Editing a nanobody against a bacterial PIN domain protein

The starting design is a 125-residue nanobody that meets a bacterial PIN domain-containing protein with all three CDR loops. Every structure and outcome here is computed, and no binding has been measured.

Target: MKFLLDSVICIDHFNGIDAATDFIRGEKESSLISVITRAEVLTGFGDDIPRDVFALLDALPHLPIERETADHAALLRQRYHWKLPDAFQAALALQYDCKLVTRNTKDFDPERHGFVIVPYRT

Starting nanobody: EVQLLESGGGLVQPGGSLRLSCAASGRSLLLYIIGWFRQAPGKGREFVATINFLGGRTYYGDSVKGRFTISRDNSKNTAYLQMNSLRAEDTAVYYCAAREITGGSTLTASNVEYWGQGTQVTVSS

Predicted structure:
Amino acid sequence: MKFLLDSVICIDHFNGIDAATDFIRGEKESSLISVITRAEVLTGFGDDIPRDVFALLDALPHLPIERETADHAALLRQRYHWKLPDAFQAALALQYDCKLVTRNTKDFDPERHGFVIVPYRT
Amino acid sequence: EVQLLESGGGLVQPGGSLRLSCAASGRSLLLYIIGWFRQAPGKGREFVATINFLGGRTYYGDSVKGRFTISRDNSKNTAYLQMNSLRAEDTAVYYCAAREITGGSTLTASNVEYWGQGTQVTVSS
């Protein structure tokens, strides 16, 4: 089983939330990110981005966004009314047979969306 | 709503081939896992094959692996089951089945949301 980490999971780790750190370290060999996660995580830092942020992000495989991904994200956004970055994350998870790991249950309710895993509460 | 319409069933000799079609209306199959189940007389519905329309990933039941091929045509909103090297034990009513892809990566008889009405395949001398 492969895990696509949503941005909030990485952000929680860098904010010192132990449950996030434990998940990332425990599932390191099965975890991936997208360039959307990368961009959103980096956006949260100022001009002086710590080296350990790049060390973590660079250590994870990145799923590519291609034309097919965009077509699927558009359809998912139409169907579920997700914001476009969320629709891309869902499209990637579904395209590559991954579980989307997130705390965003407002958009990604795991009871409705079985591809979603909520790994911890904060 | 999704409506599923199977076609292509019929009578065929052992060793022969058939191609089943499952045309969908109402919604794009790109948001669905589509599959085929079959039901022989006196038995439950047996999983045959699935295709994830989004990524094109396929999965086959052990009894049909290597003989059957599931495929898709996005422009026609249609899934196909190519059945080769048919045997008497393949005789069954074949049902097209669908579930929204966000429900998970697997299709089982208990999690199907939409069933077709079925098409008879008979393999007989």

Numbering runs sequentially along each chain. CDR1 lies against the target's helical L75, L76 and R79. CDR2 reaches target H72, L94 and D97, while CDR3 spans R79, Y80, L94 and the loop from H113 to F115. Each step edits the incumbent, the best design so far, and is compared with it.

Q: What does L54M/G104Y do? Binder L54 in CDR2 packs against target H72 and L94 and makes a backbone hydrogen bond with H72; G104 in CDR3 grazes target G114.

A: The variant ranks lower. Its placement is uncertain, so new contacts are unknown. A more flexible methionine or a bulky tyrosine could be responsible.

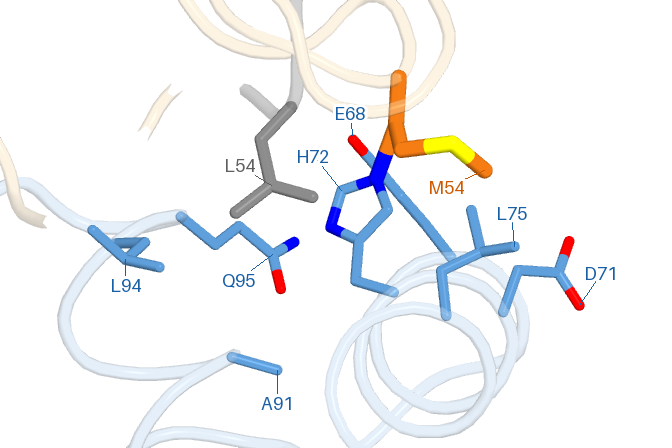
L54M near target H72 and L94, with the old side chain gray, the new one orange and target residues blue. Dashes in these pictures mark polar contacts in a single prediction; the text counts only contacts that most of the models share.

Q: How does L30Y/L31W fare in CDR1? Both leucines touch target L75, and L31 also meets L76 and R79.

A: Predicted binding is weaker, with no reliable docking. The rings may be too large for this helix face.

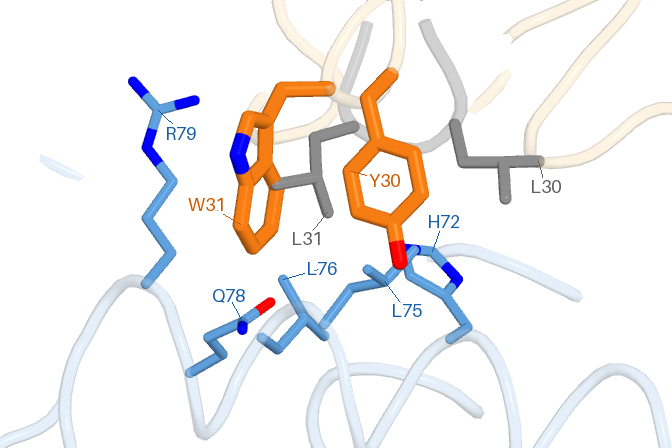
L30Y/L31W beside target L75, L76 and R79.

Q: What about L31D/I101Y? L31 covers target L75, L76 and R79, and I101 in CDR3 rests on target L94.

A: Computed binding goes down, and the pose is unresolved. Aspartate might pair with R79, but putting charge against leucines is probably costly. The tyrosine could also crowd L94.

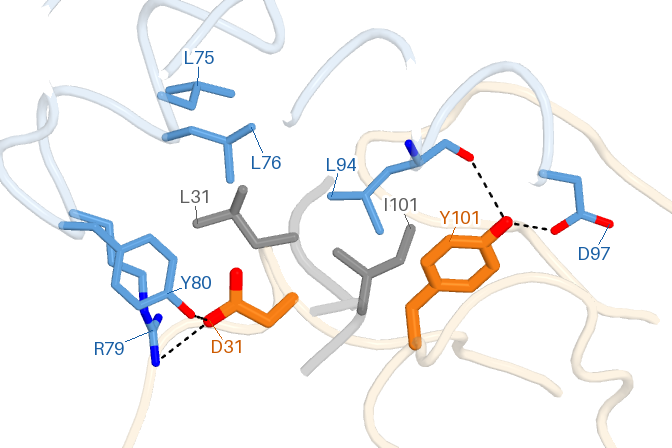
L31D/I101Y with target L75, L76, R79 and L94.

Q: What happens with G55N, where a CDR2 glycine only brushes target Q95?

A: Predicted affinity increases, and G55N is carried forward. The asparagine hydrogen-bonds to target D97 and the backbone of L94. Its amide likely helps by reaching polar partners that glycine leaves unused.

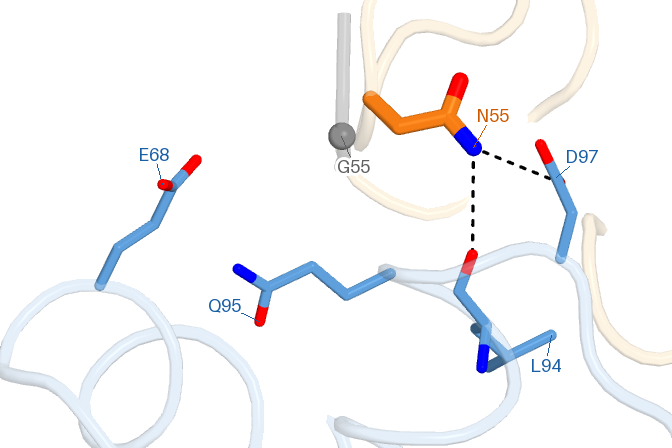
G55N near target L94, Q95 and D97.

Q: What follows from R27Q/T102L? R27 in CDR1 leans on target R79 despite their shared charge. T102 in CDR3 packs against target Y80, H113 and F115, hydrogen-bonds to Y80 and H113, and pairs backbones with G114 and F115.

A: This pair ranks lower and cannot be placed reliably. Any relief of repulsion may be outweighed by lost R27 packing or by leucine overfilling threonine's space.

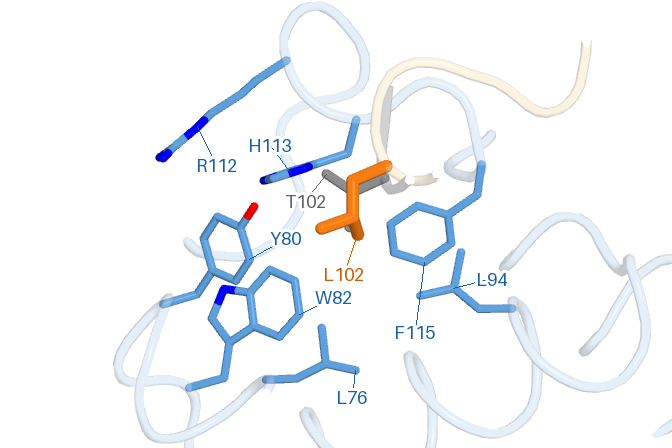
T102L among target Y80, H113 and F115.

Q: And N55F/E100Q? N55 bonds to target L94 and D97; E100 in CDR3 forms a salt bridge with target R79 and a hydrogen bond with Y80.

A: Predicted binding is far weaker, and the docking is doubtful. Phenylalanine lacks the amide's hydrogen bonds and glutamine lacks the charge, so either loss could matter.

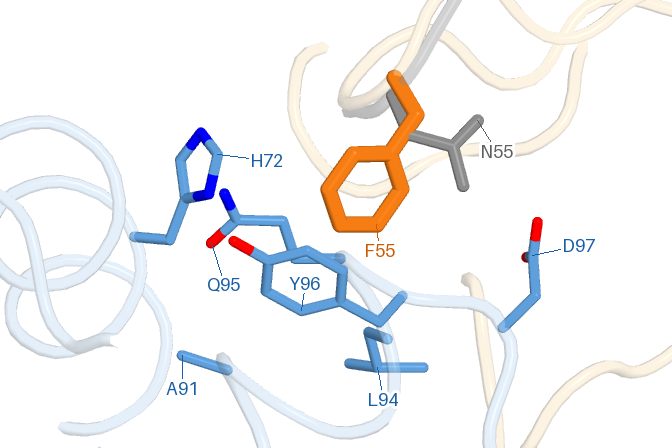
N55F, laid onto the earlier design's pose, near target L94, Q95 and D97.

Q: How does L31Y/N55S compare? It alters the leucine on target L75, L76 and R79 and the asparagine bonded to L94 and D97.

A: Computed binding goes down sharply, leaving no dependable pose. Tyrosine may crowd the helix, and serine may fall short of asparagine's partners.

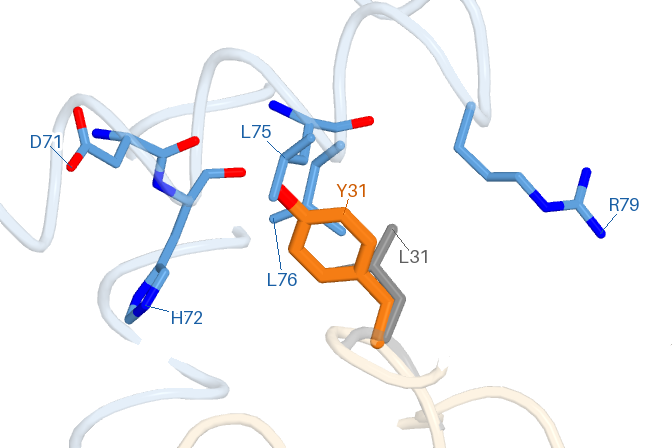
L31Y, laid onto the earlier design's pose, beside target L75, L76 and R79.

Q: What does G103I do, at a CDR3 glycine that skims target R112 and G114?

A: The edit is predicted to weaken binding. With the placement unsettled, contacts offer no explanation, though branching so close to the backbone may distort the loop.

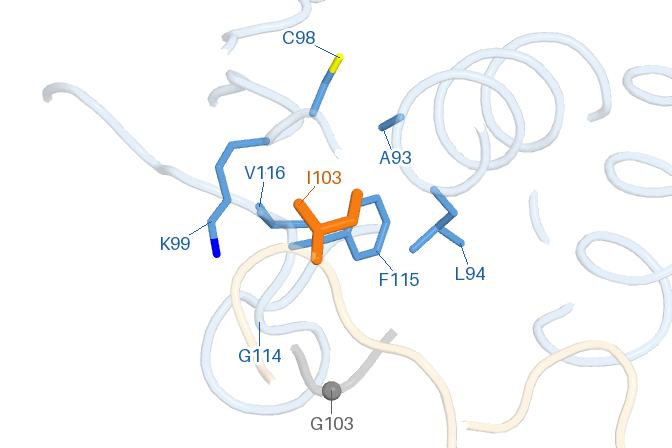
G103I, laid onto the earlier design's pose, near target G114, F115 and V116.

Q: What comes of L31Y/G103R? L31 sits on target L75, L76 and R79, while G103 lightly touches R112 and G114.

A: Predicted affinity decreases, and no trustworthy arrangement emerges. Bulk at 31 is again a suspect, and the arginine's share cannot be separated.

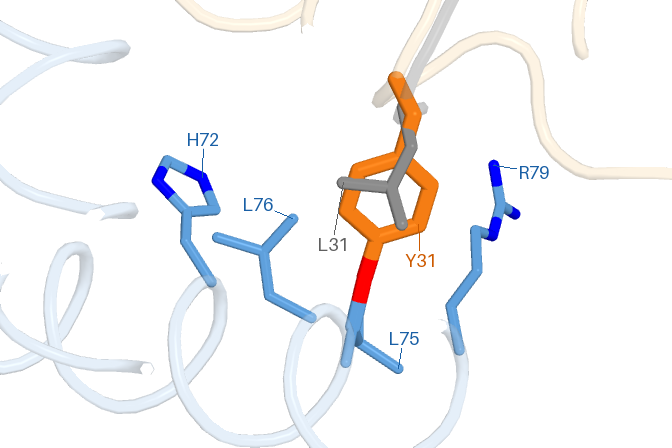
L31Y near target H72, L75, L76 and R79.

Q: What about E100W, replacing the glutamate that engages target R79 and Y80?

A: It ranks far lower, and its position on the target is unclear. This lone edit suggests that a large ring cannot stand in for the carboxylate, through lost charge pairing, crowding or both.

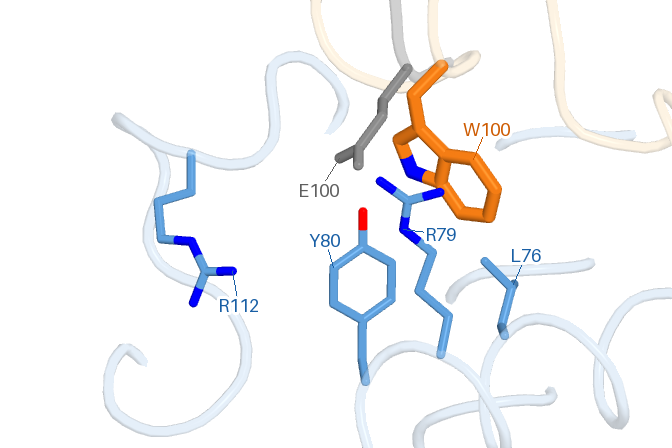
E100W beside target R79 and Y80.

Q: How does Y32R/T102I fare? Y32 in CDR1 grazes target R79, and T102 packs and hydrogen-bonds among Y80, H113, G114 and F115.

A: Predicted affinity decreases steeply, without a credible pose. The arginine could repel R79, and isoleucine may be too big for threonine's niche.

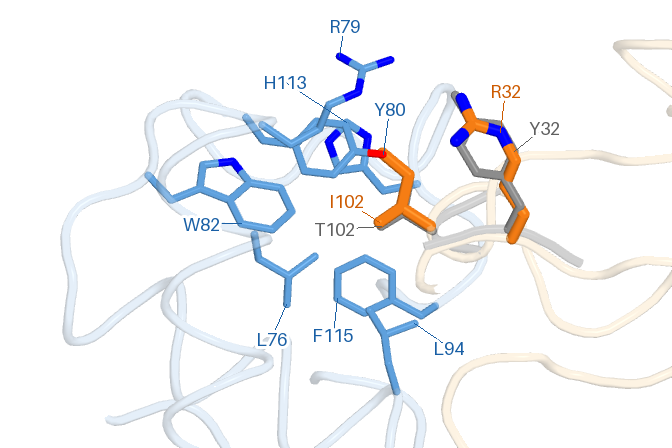
Y32R/T102I with target R79, Y80, H113 and F115.

Q: What happens with T102V/G103K? T102 nestles against target Y80, H113 and F115 with hydrogen bonds to the first two, and G103 brushes R112 and G114.

A: Predicted binding is far stronger, and both edits join the incumbent. V102 keeps the packing and the backbone bond to G114, losing the other hydrogen bonds. K103 makes only glancing contact, while binder L54 and N55 gain packing on target Q95. Valine matches threonine's shape and may suit these aromatic neighbours better, but neither edit can be credited alone.

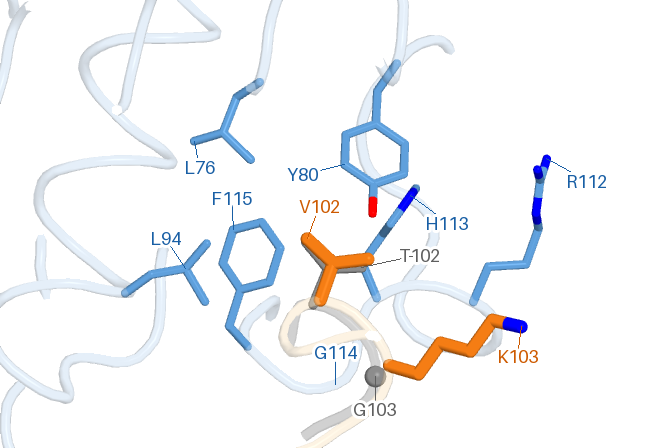
T102V/G103K among target Y80, R112, H113, G114 and F115.

Q: And L30I/I101V? L30 now lies against target H72 and L75, and I101 against L94.

A: Computed binding goes up, so both are kept. I30 and V101 touch the same residues as before. The contacts do not explain the gain, though a subtly better hydrophobic fit is possible.

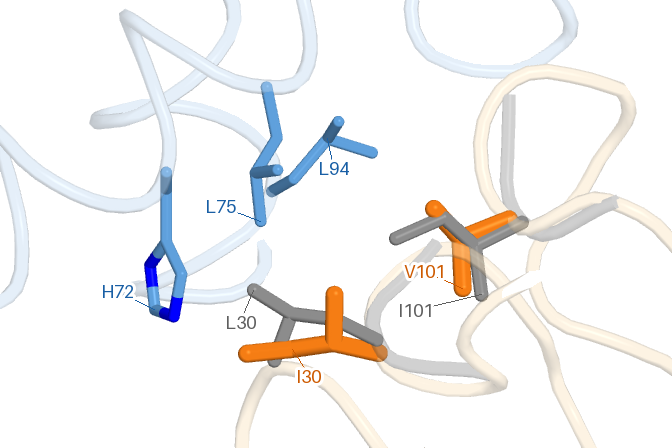
L30I/I101V with target H72, L75 and L94.

Q: What does R57D do, where the CDR2 arginine packs on target D97 and forms a salt bridge with it?

A: The variant ranks lower. D57 sits close to D97, so repulsion probably replaces attraction.

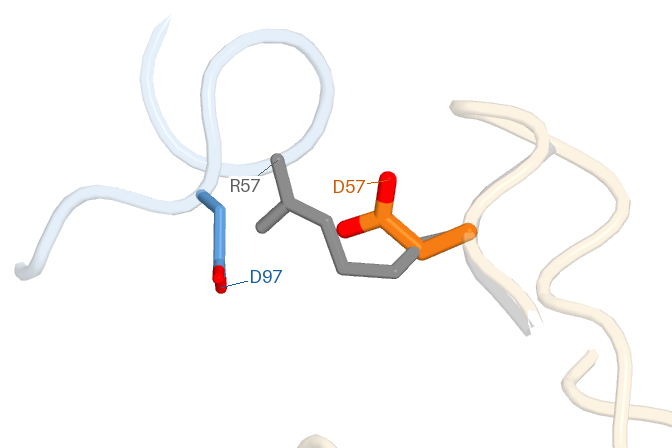
R57D beside target D97.

Q: What about S28N/G104S? S28 in CDR1 has no lasting target contact, and G104 just reaches target G114.

A: Predicted binding is about unchanged, and the incumbent stays. N28 brushes target L75 while S104 has no consistent partner, suggesting that both lie at the interface's edge.

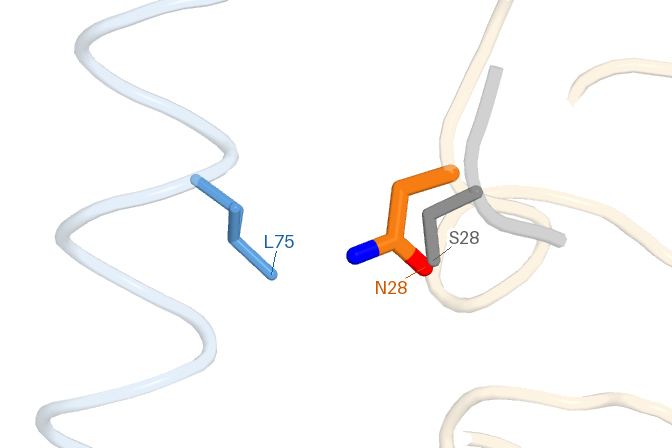
S28N near target L75.

Q: How does L31Y/R57F compare? L31 packs against target L75, L76 and R79, and R57 pairs with D97.

A: The pair is predicted to weaken binding greatly, and its docking is uncertain. Phenylalanine cannot form the salt bridge, and tyrosine may again fit the helix poorly.

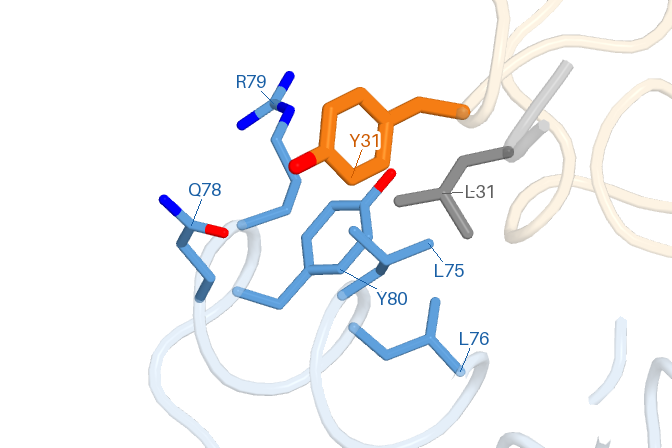
L31Y against target L75, L76, R79 and Y80.

The best design carries L30I/G55N/I101V/T102V/G103K. It ranks far higher than the start and has a confidently predicted interface.

Final nanobody: EVQLLESGGGLVQPGGSLRLSCAASGRSLILYIIGWFRQAPGKGREFVATINFLNGRTYYGDSVKGRFTISRDNSKNTAYLQMNSLRAEDTAVYYCAAREVVKGSTLTASNVEYWGQGTQVTVSS

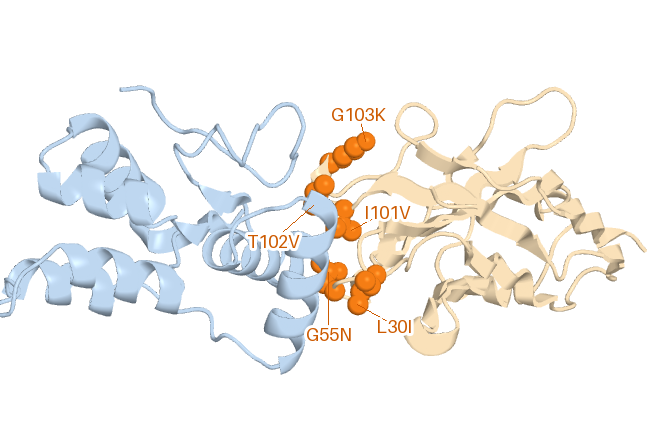
The final complex, with the target pale blue, the binder pale orange and side chains that differ from the start as orange spheres.

On this target, the predictions favor compact hydrophobic side chains flanked by complementary charges. Binder I30 and L31 cover the helix around target L75, L54 and V101 meet target L94, and V102 fits among Y80, H113 and F115. The backbones of V102 and K103 bond to target G114 in the final model. Keep an acid at binder 100 for target R79 and Y80, and an arginine at 57 for target D97. Asparagine suits 55, where it retains the bond to L94's backbone and packs on Q95, although its earlier D97 bond is absent from the final model.

The predictions disfavor tryptophan at 100, aspartate at 57 and isoleucine at 103, each tried alone. Aromatics or aspartate at 31, and leucine or isoleucine at 102, also look best avoided, though that evidence comes only from paired edits.